Designing a minibinder against a YggU-like protein

The target was a YggU-like protein from the Sordariomycetes fungi, possibly one domain of a longer chain. The binding site lay across several strands and the loops and helical residues beside them.

Target sequence: MSARALWYVAATKKSAKNILYMHCNVKPGASKNREGITSVNDEAVEICVAAQAREGEANKAVIRVLSEVLDLPKSDLQITQGLKSRNKTVAAVGSWVNSGEEECLKRARECLDKAMENS

The starting design was a helical minibinder of 80 residues: DDEEELEDEALDVLEELFEKIIEEEPEYSYFVFQIAKLIQEEEDMVDVIEIFLEEMEEKGLSEKYKDLVERLEELYEELQ

Predicted structure:
Amino acid sequence: MSARALWYVAATKKSAKNILYMHCNVKPGASKNREGITSVNDEAVEICVAAQAREGEANKAVIRVLSEVLDLPKSDLQITQGLKSRNKTVAAVGSWVNSGEEECLKRARECLDKAMENS
Amino acid sequence: DDEEELEDEALDVLEELFEKIIEEEPEYSYFVFQIAKLIQEEEDMVDVIEIFLEEMEEKGLSEKYKDLVERLEELYEELQ
Repeated sequence: MSARALWYVAATKKSAKNILYMHCNVKPGASKNREGITSVNDEAVEICVAAQAREGEANKAVIRVLSEVLDLPKSDLQITQGLKSRNKTVAAVGSWVNSGEEECLKRARECLDKAMENS
Repeated sequence: DDEEELEDEALDVLEELFEKIIEEEPEYSYFVFQIAKLIQEEEDMVDVIEIFLEEMEEKGLSEKYKDLVERLEELYEELQ
């Protein structure tokens, strides 16, 4: 596995979808109006969410933030690692994730950078 | 609470299996995505575990991950 913030797995005969993976570090406790991407570095996307200590609420907030930032439906985003941890791996499928590895990674990074500028 | 602790342990086992499948059997990465979706959408861990175990058997993955699958089966029985 890559130590990168973002990486890509192409579809195969056994895996029908291209998947974008994102390593996220999640910090709860922000106000609702302050949820968003706080930084993007080489190893992780830093995300701030308003949800309290309950793990399910934090997970829903992470998916909501990423859905809005990436312009992907919530149903196309899932946490595959770190359900009970601040260090999470999020998988994305569909839409522009299917544009090929290079274009997918480029667009994902641009969306994340733009969201960080608007926070 | 004993039931909450069993569910937490089941989640730990599921996440370990997810990690191994993504790394060792990357052709099944979408399968992991689909199960993770059920966890996020479903409240009943017993149902999620049952579906996961059935799919692992159908895909031929149960034997490769036998120790973890058996632990998950034990947790499933205790949660019933």

On its first helix, E15 hydrogen-bonded with the target's Q81 to L83 stretch, while L11 and D12 met target K84. Its second helix laid Y30, F33, A36 and K37 across the strands and nearby loops. Each candidate was made from the best design so far, called the template. All structures and effects on binding came from computation rather than experiment.

The first candidate was F18L+Y30G. Binder F18 only grazed target T80 and Q81, whereas Y30 rested against target K17 and V93 and hydrogen-bonded through its backbone to S15. The pair was predicted to weaken binding greatly, and no reliable complex emerged. Glycine removes the ring and tends to loosen a helix, a plausible cause, though F18L may have contributed.

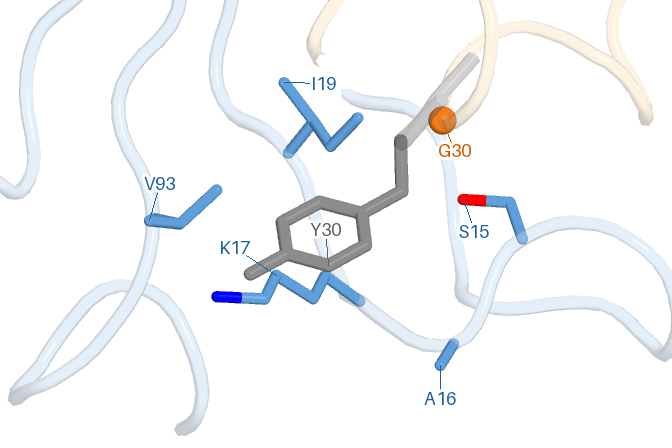
Y30G is shown near target S15, K17 and V93, with the old side chain gray, the new residue orange and the target's residues blue. Throughout, dashed lines are the polar contacts of just the one model drawn; the text counts only contacts that most of the models share.

Next came F33M+Q40I, both in the second helix. Binder F33 sat among target D76, L77, Q78, A91 and V93, while Q40 brushed target I63 and L77 to I79. This candidate scored below the template and could not be placed with confidence. A flexible methionine may have covered the patch less well than a flat ring, but the two replacements were not separated.

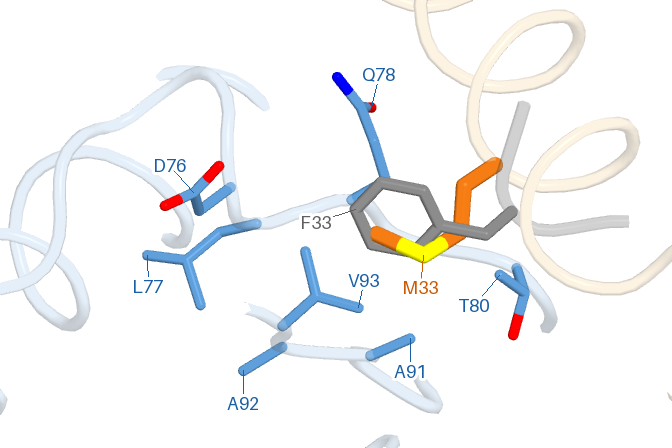
F33M is shown among target D76, L77, Q78, A91 and V93.

I22T changed a first-helix isoleucine that lightly touched target Y21 and T80. The result was a predicted gain, and this candidate became the template. Threonine kept only a faint contact with Y21, so the contacts did not explain the improvement. Perhaps a smaller, more polar group suited this edge of the interface.

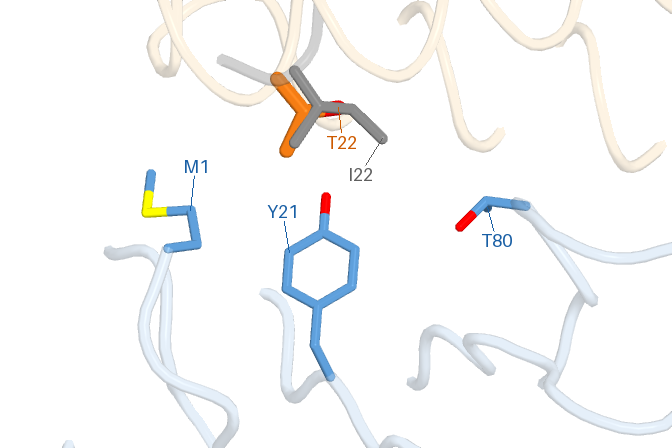
I22T is shown beside target Y21 and T80.

Q34N+Q40N shortened two second-helix amides by one carbon each. Binder Q34 had no lasting target contact, and Q40 just reached target K60 and Q78. Binding was predicted to strengthen greatly, and both replacements were carried forward. N34 still had no steady partner, but N40 lay against target I79 and hydrogen-bonded to its backbone, while binder I39 gained contact with target L83. Binder D12 lost its salt bridge to target K84, Y28 its contact with K14, and Y30 its bond to S15. The shorter amide probably fitted the strand backbone well, although N40 was never introduced alone.

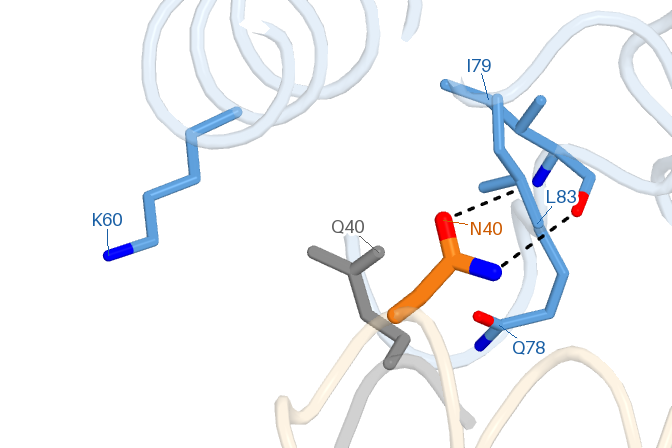
Q40N is shown with target K60, Q78, I79 and L83.

In F33N+K37Q, the binder's ring on the patch around target A91 and V93 was replaced, along with the lysine lying against target Q78. A large predicted loss followed, with no dependable binding geometry. A small, polar asparagine was likely a poor cover for that partly nonpolar surface.

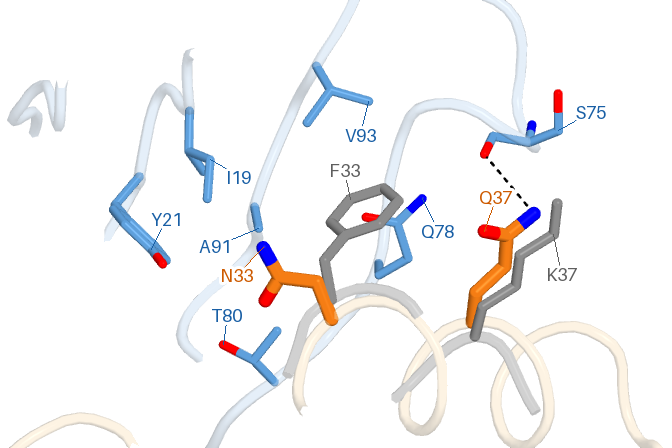
F33N+K37Q is shown near target S75, Q78, A91 and V93.

E15Y+F18W put two bulky rings into the first helix. Binder E15 had hydrogen-bonded to target Q81 and to the backbone of G82 and L83, while F18 skimmed target T80 and Q81. The candidate scored far below the template, and its position on the target was uncertain. A carboxylate can accept hydrogen bonds from neighboring backbone amides in a way tyrosine cannot readily copy; crowding by tryptophan was another possibility.

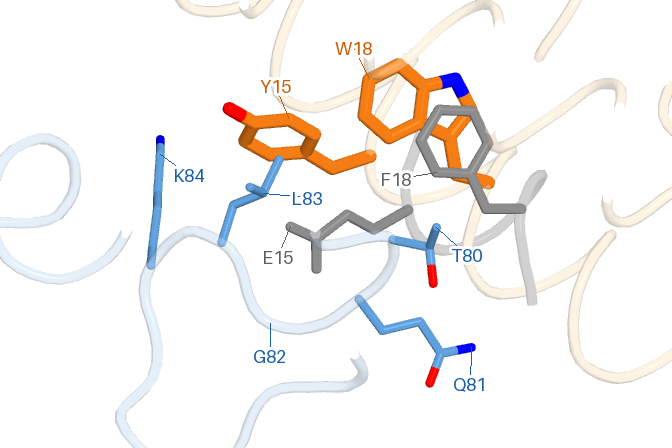
E15Y+F18W is shown along target T80 to K84.

E19K+T22I reversed a binder charge at the fringe of target Q81 and restored isoleucine where T22 now leaned on target Y21. Together they were predicted to weaken binding sharply. Both positions kept their contacts. Elsewhere, binder D8 and D12 gained polar links to target K84, and N40 traded its packing against target I79 for a hydrogen bond to Q78. The loss agreed with the earlier preference for threonine, but the charge reversal may have shared the blame.

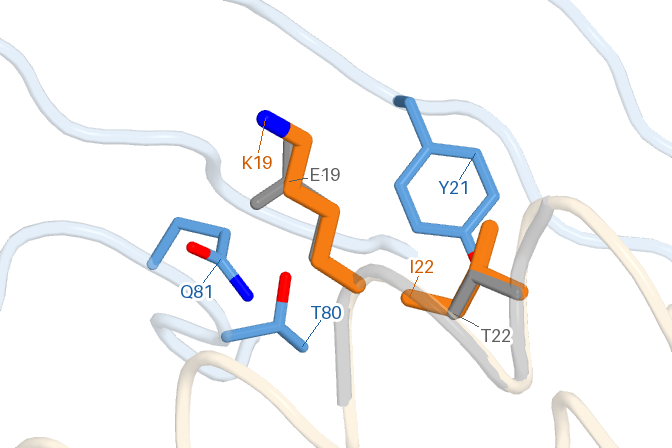
E19K+T22I is shown with target Y21, T80 and Q81.

E27M replaced a glutamate in the binder's loop that lay against target T12 and K14. The predicted loss was large. Methionine retained only K14, binder D8 left target K84, and N40 gave up both its contacts with target I79 to bond with Q78. Removing a negative charge beside a lysine may have let the binder shift, with effects well beyond the loop.

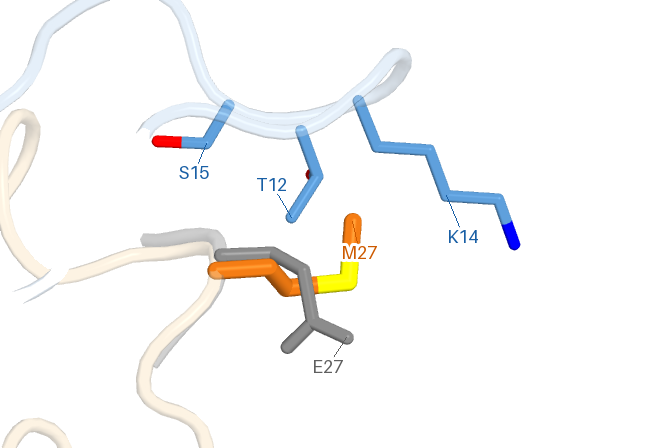
E27M is shown beside target T12, K14 and S15.

F33Q+E42G altered the binder's ring over target A91 and V93, plus a loop glutamate in marginal contact with target G56 and K60. It scored far below the template and gave no trustworthy complex. As with methionine and asparagine, loss of the aromatic surface was a likely cause, though glycine might also have slackened the loop.

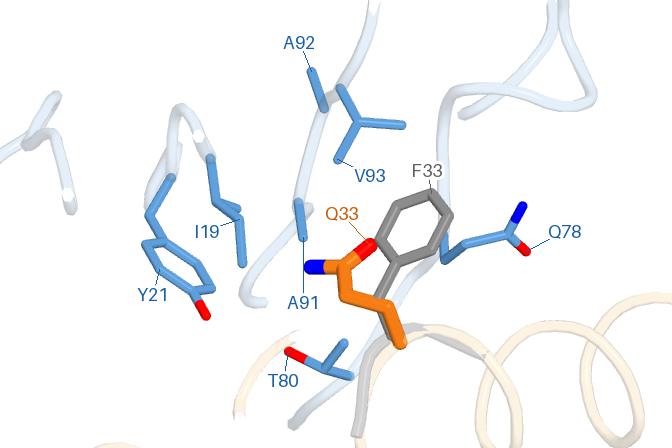
F33Q is shown facing target Q78, T80, A91 and V93.

N40D exchanged the binder amide bonded to the backbone of target I79 for a carboxylate of nearly the same shape. This was predicted to weaken binding substantially. D40 bonded to target Q78 instead. Binder A36 and K37 gained contacts with target Q78 and S75, but D8, E15 and I39 lost packing along the target's Q81 to K84 stretch. Asparagine's side chain can donate a hydrogen bond and charged aspartate's cannot, which suggested that the strand needed a donor.

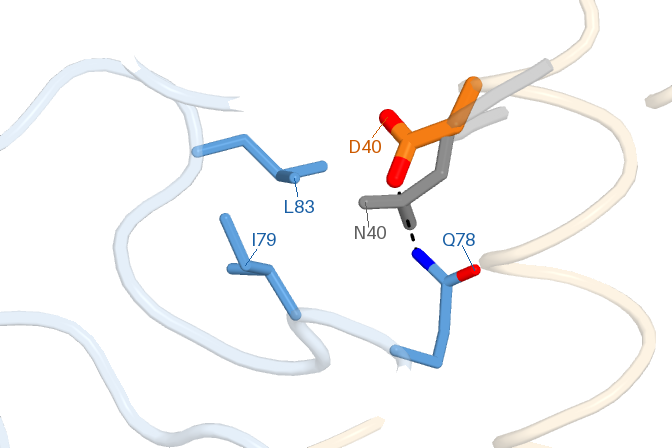
N40D is shown with target Q78, I79 and L83.

F18L+E27W paired a smaller side chain at the margin of target T80 and Q81 with a larger one where binder E27 met target T12 and K14. The outcome was a heavy predicted loss, without a convincing bound arrangement. That fitted a preference for glutamate near K14, although F18L could also have disturbed the binder's own packing.

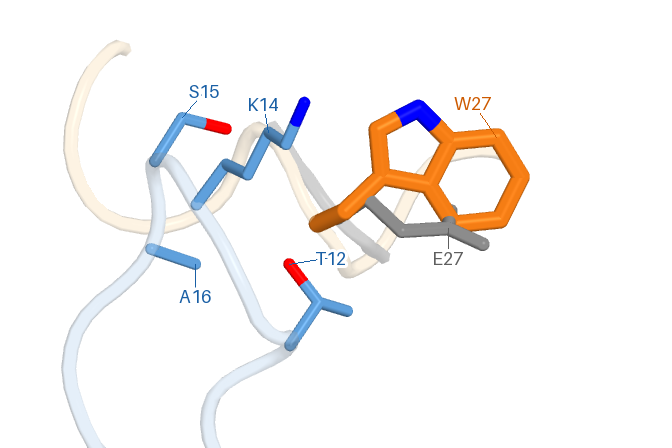
E27W is shown near target T12, K14, S15 and A16.

L11A+E19K trimmed a binder leucine resting on target L83 and K84 and reversed the charge that grazed target Q81. It scored below the template. A11 made no steady contact, although K19 now pressed against Q81. Binder T22 left target Y21, and N40 again swapped packing on target I79 for a bond to Q78. Alanine was probably too short to cover the loop, but its effect was not isolated.

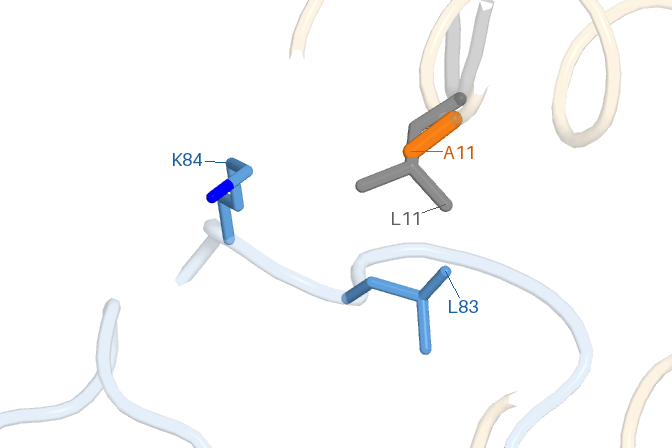
L11A is shown beside target L83 and K84.

I39W+N40S changed two binder neighbors, I39 against target L83 and N40 against the backbone of target I79. Predicted binding weakened markedly. Tryptophan found no stable contact and serine bonded to target Q78, while binder D8 and T22 lost their packing on target K84 and Y21. The ring may have been too bulky, the serine too short, or both.

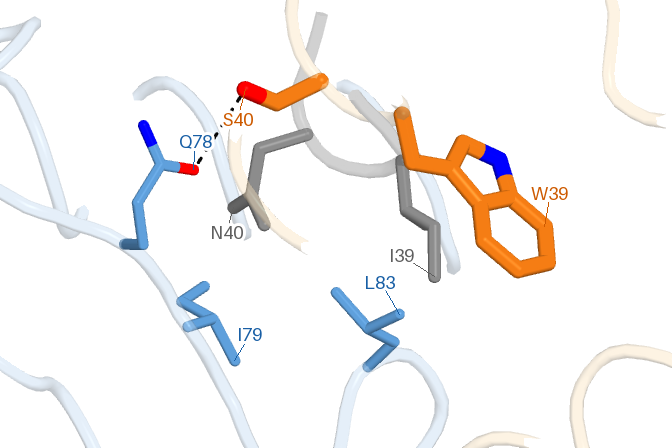
I39W+N40S is shown with target Q78, I79 and L83.

K37Q, now alone, replaced the binder lysine lying along target Q78. It brought a predicted loss. Glutamine kept that contact, but binder N40 lost its packing on target I79 and bonded to Q78. Lysine's length or charge may have helped seat the helix. Since F33N+K37Q had fared much worse on the same template, F33N appeared to have carried its own cost.

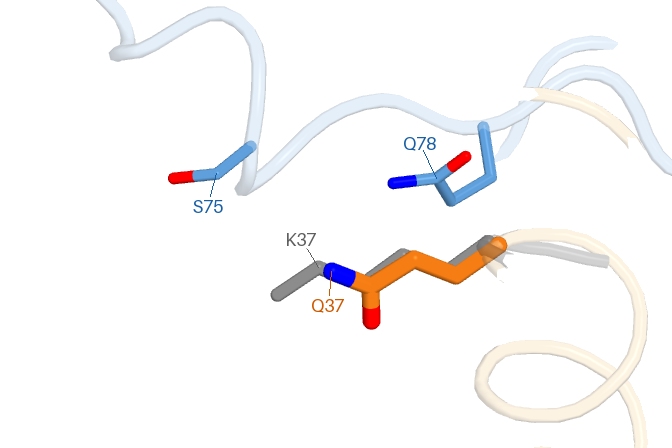
K37Q is shown near target S75 and Q78.

E23V replaced a first-helix glutamate that scarcely reached target M1. This candidate scored below the template. Valine had no steady partner, binder I39 left target L83, and N40 moved from target I79 to Q78. Valine's weaker preference for helices might have mattered, since the faint local contact explained little.

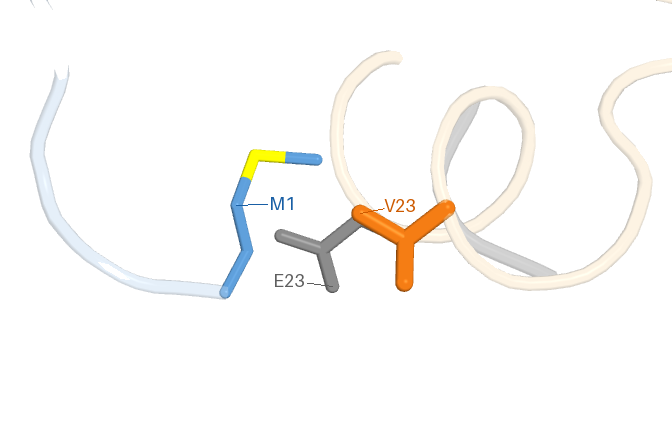
E23V is shown with target M1.

S29A+K59L changed a second-helix serine in light contact with target V9, I19 and Y21, and a third-helix lysine with no steady target contact. The pair was predicted to strengthen binding and became the template. A29 only brushed I19 and Y21, and L59 gained no partner, so the contacts offered no clear explanation. Alanine may have steadied its helix beside a nonpolar patch, or leucine may have helped the binder's fold.

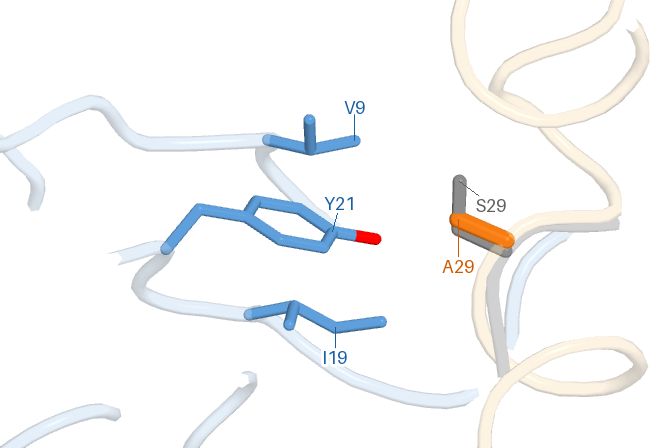
S29A is shown facing target V9, I19 and Y21.

The best design overall thus carried I22T+S29A+Q34N+Q40N+K59L. It scored far above the start, and its interface was predicted with confidence.

Final sequence: DDEEELEDEALDVLEELFEKITEEEPEYAYFVFNIAKLINEEEDMVDVIEIFLEEMEELGLSEKYKDLVERLEELYEELQ

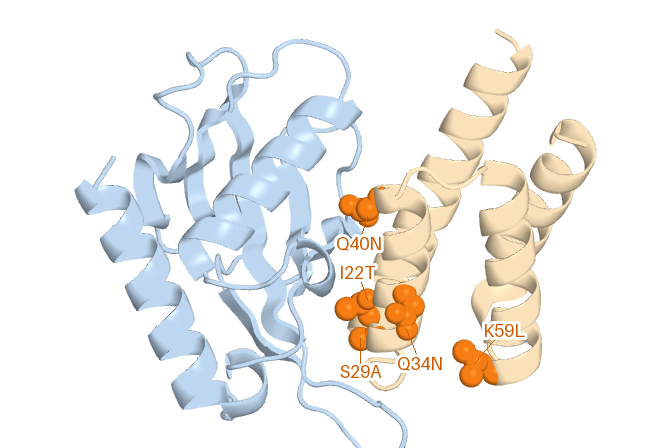
The whole final complex is shown with the target pale blue, the binder pale orange and the side chains that differ from the start as orange spheres.

The predictions favored a binder that combined nonpolar cover with hydrogen bonds to the target's backbone. That meant an aromatic F33 over target A91 and V93, a carboxylate at E15 for the backbone of target G82 and L83, and a short amide at N40 for that of I79. Around these, they favored aliphatic L11 and I39 against target L83, threonine at position 22 beside target Y21, acidic E27 near target K14, Y30 against target K17 and V93, and K37 along target Q78. In the final model, binder D8 and E42 also formed salt bridges with target K84 and K60.

Single replacements supported the preferences at binder positions 22, 27, 37 and 40; the others rested on paired changes or modelled contacts. The predictions argued against removing the interface rings, putting bulky aromatics at positions 15, 27 or 39, and placing an acid at 40. A hydrogen bond from position 40 to target Q78 repeatedly accompanied predicted losses, so the arrangement to preserve was asparagine seated closely against I79.